Nanobody variants against a bacterial YdhG-like domain-containing protein

Target sequence: MSGADDVDAYIDGFPPETADRLRRVRAAITGEVPGGELRMRYGMPAVMLGGRYALHFAGWKKHIGLYPVPALDEAVEAEIAPYRSKTDSVVFPHTRPVPYDLIGRVTAAILALRADVR

Starting nanobody, numbered sequentially along the chain: QLQLVESGGGLVQPGGSLRLSCEASGSTISILLTAWYRQAPGKQRELVAWISDDGDINYADSVKGRFTISRDNAKNTVYLQMNSLRPEDTAIYYCAAVLLGGASFEEHWGKGTPVTVSS

In silico complex, binder last:
Amino acid sequence: MSGADDVDAYIDGFPPETADRLRRVRAAITGEVPGGELRMRYGMPAVMLGGRYALHFAGWKKHIGLYPVPALDEAVEAEIAPYRSKTDSVVFPHTRPVPYDLIGRVTAAILALRADVR
Amino acid sequence: QLQLVESGGGLVQPGGSLRLSCEASGSTISILLTAWYRQAPGKQRELVAWISDDGDINYADSVKGRFTISRDNAKNTVYLQMNSLRPEDTAIYYCAAVLLGGASFEEHWGKGTPVTVSS
Repeated sequence: MSGADDVDAYIDGFPPETADRLRRVRAAITGEVPGGELRMRYGMPAVMLGGRYALHFAGWKKHIGLYPVPALDEAVEAEIAPYRSKTDSVVFPHTRPVPYDLIGRVTAAILALRADVR
Repeated sequence: QLQLVESGGGLVQPGGSLRLSCEASGSTISILLTAWYRQAPGKQRELVAWISDDGDINYADSVKGRFTISRDNAKNTVYLQMNSLRPEDTAIYYCAAVLLGGASFEEHWGKGTPVTVSS
């Protein structure tokens, strides 16, 4: 079975609304990482970003989590600040809309860090 | 550096109870979740339960209703309360922590605490 099949099985275990949100989060990430490998890591889905980088997303009782999100450029950091839970954790409560376009831009920003040798 | 120390294992009769402890010391501020795994002789290591930093909990089907995972943040300790123990619960129980680490997660493991359920 592929990692994508395992991620589908994980997502299918959630109530339909949460499952739909998780699929859209996955799409927002994978849209920025053509050919990015999906894996299950530590009991949660991850999109492999190349090198040592990976971006995990998970459904929880009260929110969706995105991990790890390092410090990003000033503009993107200002947008994600309301969603930061811990230094490298970003969470999106189920009671509010998930900002899928922002998740895409976060992914792109992480990829830019990977490409920056400085 | 993070260290995890399990304790509370031992010999117990079927139907009995044990409480395992996993005490974390050193740099603990980045722990995302703590998990209990177990490994019986000749078998693969299997997940038993985990608890996230936010308090979300998951159990393996084989232990649901009998085991309870909990956390005491003041003591940096995660507990596994094991009730209604059966011989098939005999294993070495391992504590593991998944930490947030810049580019990806880090994994830390304790040395394990043996549990034997026997008449």

All structures were modelled, and every binding effect is a prediction rather than a measurement.

Trial 1. The binder mutations D to F at position 54, D to N at position 56 and G to T at position 101 were predicted to weaken binding. In CDR2, D54 had hydrogen-bonded to target H63, while D56 had rested against target W60 and bonded to the K61 backbone. The variant could not be placed reliably, so disruption of these bonds was only a possible cause.

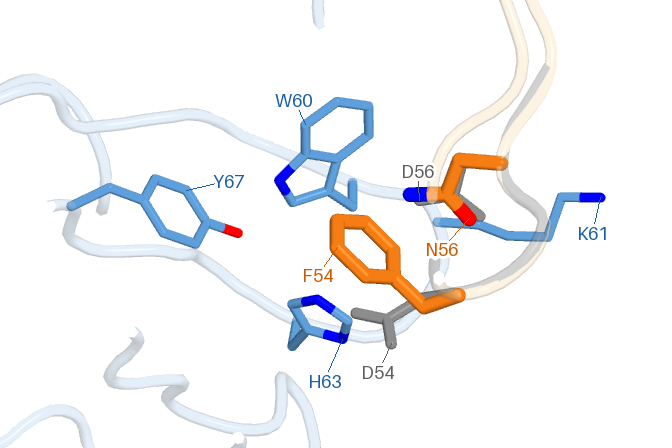
D54F and D56N overlaid on the baseline pose near target W60, K61 and H63, with old side chains gray, new ones orange and target residues blue. The close-ups each come from a single predicted structure, whose polar contacts are dashed; the text goes by what most predictions agree on, which may be fewer bonds.

Trial 2. Changing A to M at position 103, in CDR3, left predicted affinity about the same. Alanine had touched target Y53, whereas the longer methionine reached P70, L113, R114 and V117. Binder W50 also gained contacts with target Y42 and M44. These gains may have been offset as binder D54 lost its bond to target H63 and binder L100 left target Y67.

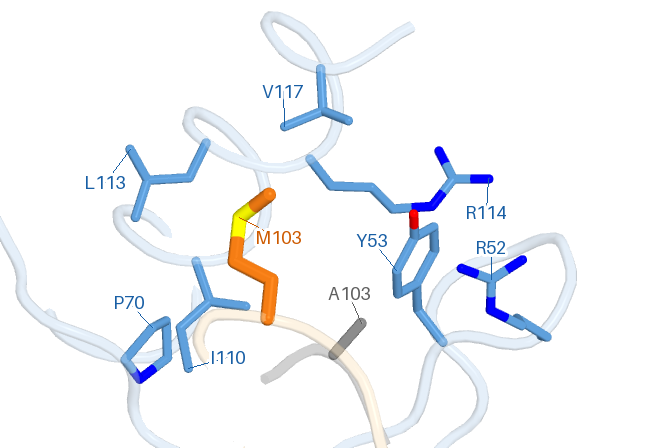
A103M with target Y53, P70, L113, R114 and V117.

Trial 3. D to E at position 54 with G to S at position 101 was computed to be neutral, and the starting design remained the baseline. The longer acid bonded to target S85 instead of H63, which binder D56 took over, perhaps in compensation. Position 101 lost its faint contact with target P68 and D88, and binder L100 again left target Y67.

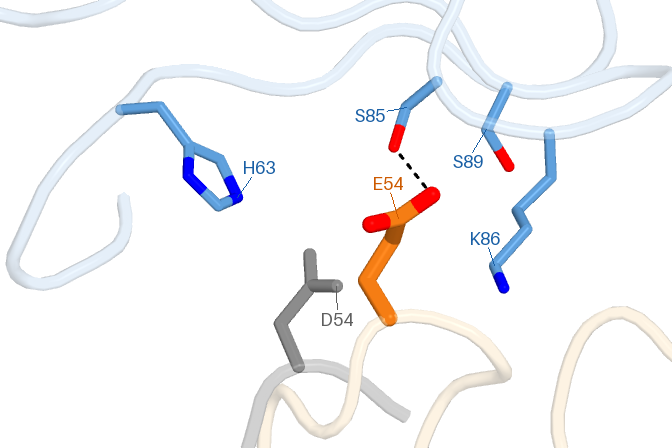
D54E with target H63, S85, K86 and S89.

Trial 4. Combining D to M at position 53, L to I at position 100 and F to N at position 105 gave a predicted loss. No dependable pose emerged. Methionine could not keep D53's salt bridge to target K86, and asparagine lacked the ring that had met target Y42, M44, H56 and Y67, but no mutation's effect was isolated.

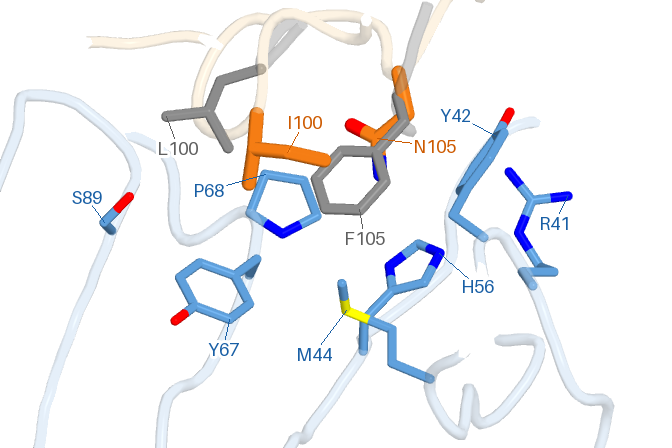
F105N and L100I overlaid on the baseline pose near target Y42, M44, H56 and Y67.

Trial 5. With F to V at position 105 and E to T at position 106, the modelled interface improved, and this became the baseline. Valine kept target Y42 and H56 and traded M44 and Y67 for P68. Neither residue at 106 made steady contact, which suggested, without proving, that the compact valine fitted this aromatic patch better.

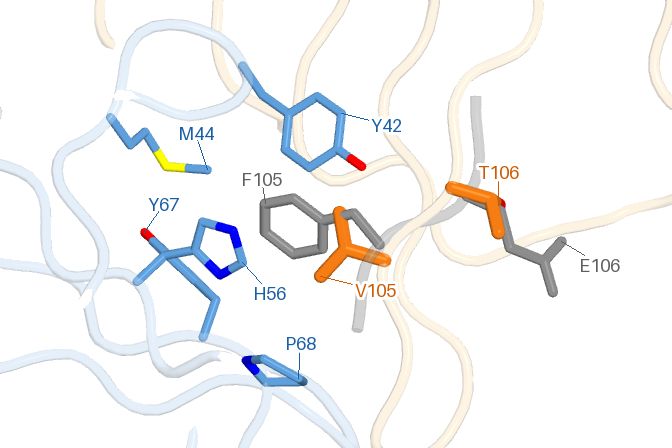
F105V and E106T with target Y42, M44, H56, Y67 and P68.

Trial 6. Predicted affinity was lower after I to S at position 29, in CDR1. Isoleucine had made no lasting contact and serine only grazed target K86, so the contacts did not explain the loss.

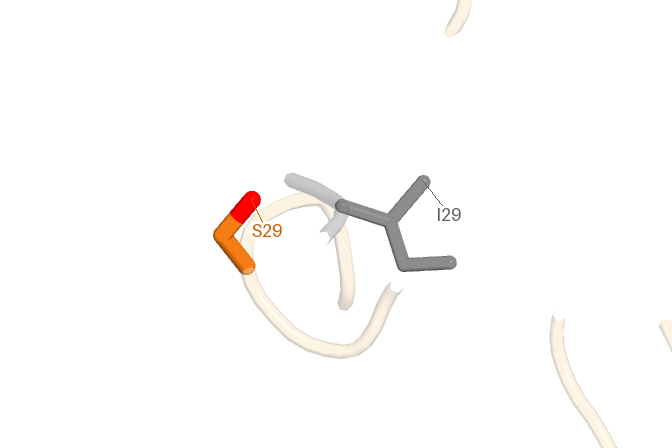
I29S, with no target residue near enough to draw.

Trial 7. D to L at position 56 with V to Y at position 105 was computed to be strongly unfavorable. In the baseline, D56 lay against target W60 and hydrogen-bonded to H63, a bond that a leucine side chain could not make. Tyrosine may also have crowded valine's site among target Y42, H56 and P68, although the variant's placement was uncertain.

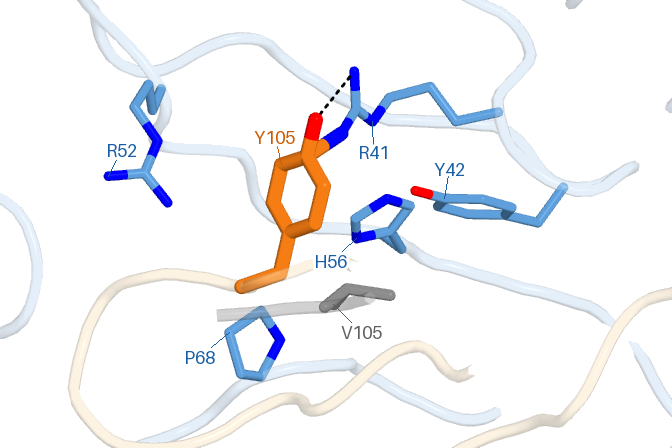
V105Y with target Y42, H56 and P68.

Trial 8. A predicted loss followed D to Q at position 56, G to D at position 102 and E to M at position 107. All three original residues had touched the target: D56 at W60 and H63, G102 through a backbone hydrogen bond to D88, and E107 at Y42. A new acid near target D88 might have been repelled, but the model was too uncertain to tell.

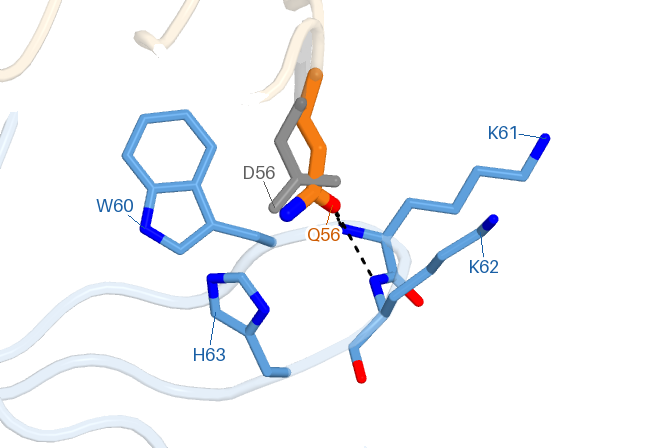
D56Q with target W60, K61, K62 and H63.

Trial 9. The modelled interface deteriorated sharply with D to L at position 56, V to W at position 98 and A to L at position 103. The mutations removed an acid and added bulk where binder V98 had met target Y42 and binder A103 had met target Y53. Without a trustworthy pose, their contributions could not be separated.

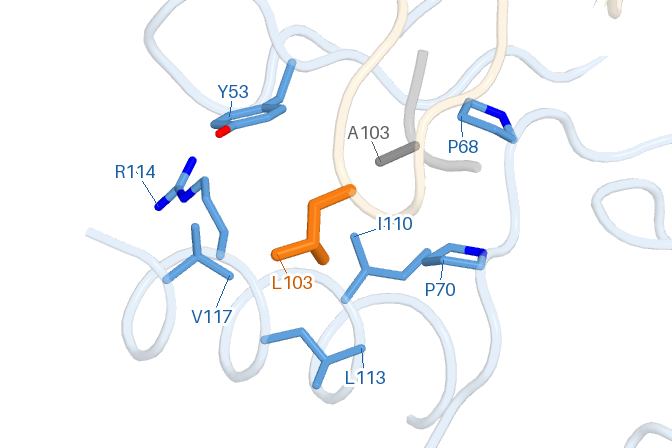
A103L with target Y53, P68, P70 and R114.

Trial 10. D to W at position 53 with V to Y at position 105 was predicted to weaken binding greatly. Tryptophan removed the charge paired with target K86, and tyrosine put a large ring where valine had met target Y42, H56 and P68. Either could have mattered, and the binding geometry was unresolved.

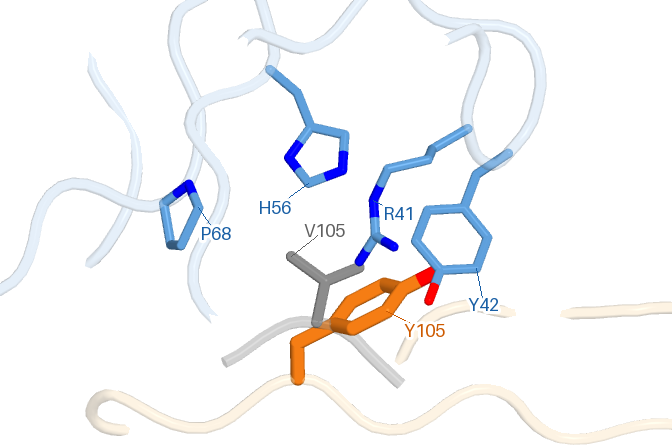
V105Y overlaid on the baseline pose near target Y42, H56 and P68.

Trial 11. On its own, V to W at position 98 produced a large predicted loss. Valine had sat against target Y42, and the variant found no convincing pose, suggesting too little room for an indole ring. This mutation could by itself have accounted for trial 9.

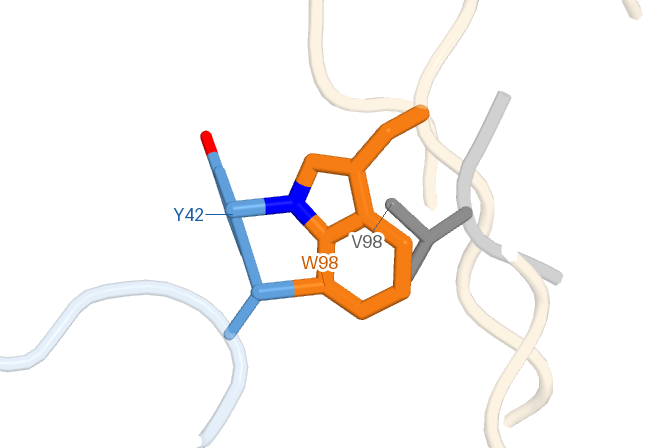
V98W with target Y42.

Trial 12. Predicted affinity was much higher with L to I at position 100, which was carried forward. Isoleucine kept target Y67 and D88 and exchanged S89 for P68, which binder V105 released. Binder L32 also gained target W60. Branching nearer the backbone probably fitted the Y67 and P68 surface better. The loss in trial 4 therefore likely arose from its other mutations.

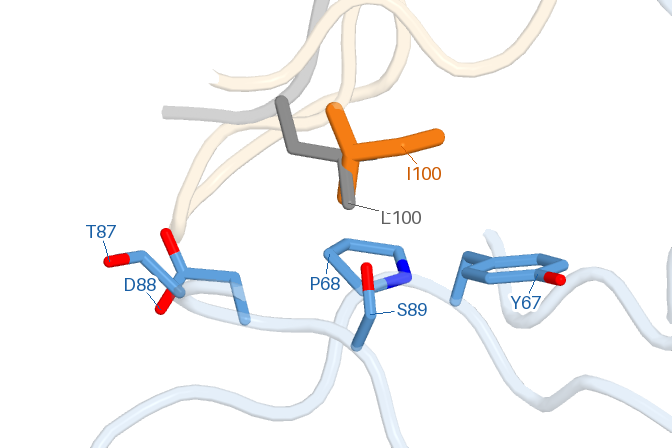
L100I with target Y67, P68, D88 and S89.

Trial 13. Together, I to D at position 29, I to V at position 100 and A to G at position 103 brought a predicted gain and formed the new baseline. D29 made a backbone hydrogen bond to target K86, and V100 retained isoleucine's partners. Where alanine had only brushed the target, G103 made backbone hydrogen bonds to D88 and R114, perhaps because glycine let the loop bend closer. Binder V105 regained target P68. No single mutation could be credited.

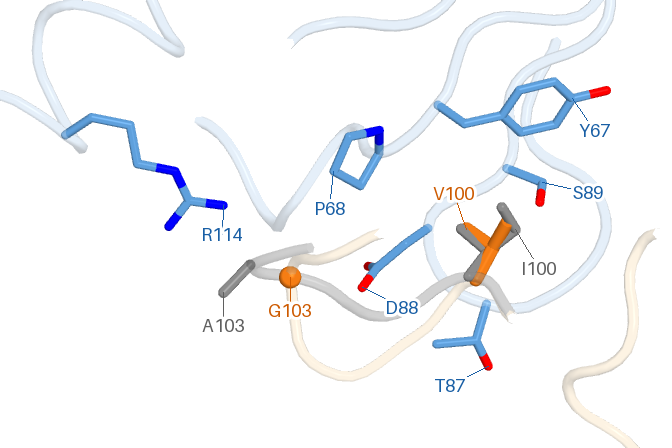
I100V and A103G with target Y67, P68, D88 and R114.

Trial 14. L to H at position 32 with S to W at position 104 was computed to be highly unfavorable. Histidine kept target W60 and Y67 but lost M44, possibly being too polar for that patch. Binder S104 had skimmed target P68 and D88, whereas tryptophan lay against R52 and Y53. Either change could have caused the loss.

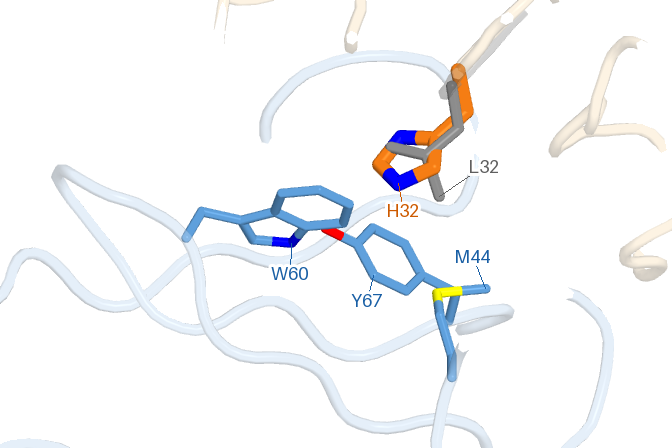
L32H with target M44, W60 and Y67.

Trial 15. After W to F at position 50 and V to K at position 105, the modelled interface deteriorated markedly. Lysine lost valine's packing against target Y42, H56, Y67 and P68, plausibly because a charge suited that site poorly. The binder shifted, losing its backbone bonds to target K86 and L32's contact with target M44. New contacts from binder F50 to target Y42 and G43, and a bond from binder E107 to target Y42, did not compensate.

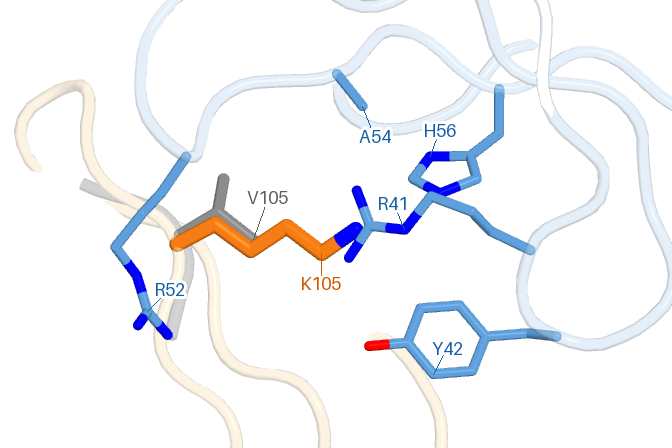
V105K near target Y42, R52 and H56, with the old binder overlaid on the new pose.

Trial 16. L to M at position 32 with D to V at position 56 made predicted affinity much lower. Methionine kept leucine's partners. Valine still touched target W60 and K61 but lost the hydrogen bond to the K61 backbone, and binder D54 took up that bond at the expense of target H63. The disturbed polar network was a plausible cause, though methionine was not excluded.

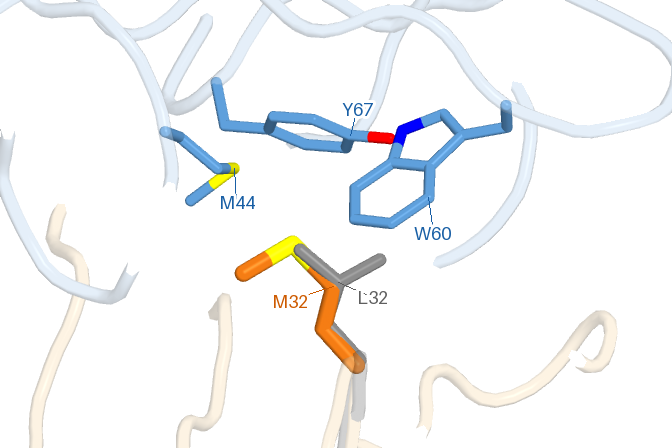
L32M with target M44, W60 and Y67.

The best design came from trial 13 and was predicted to bind far more strongly than the start. It carried I to D at position 29, L to V at position 100, A to G at position 103, F to V at position 105 and E to T at position 106.

Final sequence: QLQLVESGGGLVQPGGSLRLSCEASGSTDSILLTAWYRQAPGKQRELVAWISDDGDINYADSVKGRFTISRDNAKNTVYLQMNSLRPEDTAIYYCAAVLVGGGSVTEHWGKGTPVTVSS

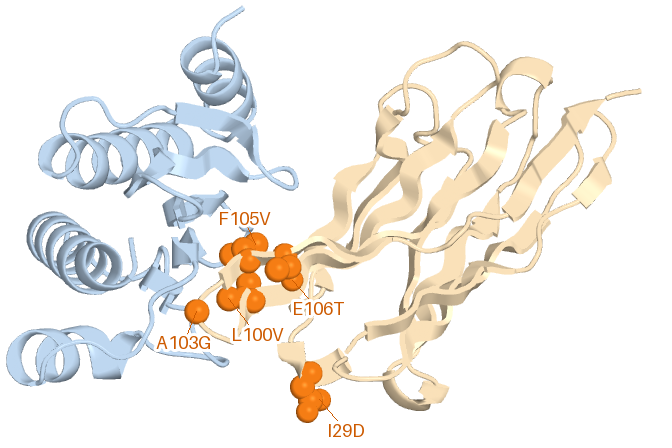
The final complex, with the target pale blue, the binder pale orange and side chains that differ from the start as orange spheres.

The predictions favored compact hydrophobic side chains against this target's aromatic surface: binder L32 on target M44, W60 and Y67, valine at 98 on Y42, isoleucine or valine at 100 on Y67 and P68, and valine at 105 among Y42, H56, Y67 and P68. Around that core, they favored keeping binder D53, D54 and D56 facing target K86, H63 and K61, respectively. Backbone hydrogen bonds completed the modelled interface, from binder D29 and I31 to target K86, from glycines at 102 and 103 to target D88, and from G103 to target R114.

The clearest thing to avoid was tryptophan at 98, and serine at 29 gave a smaller predicted loss. Tyrosine or polar residues at 105, and replacements of binder L32, D53 or D56, also accompanied predicted losses, although only ever in combination with other mutations.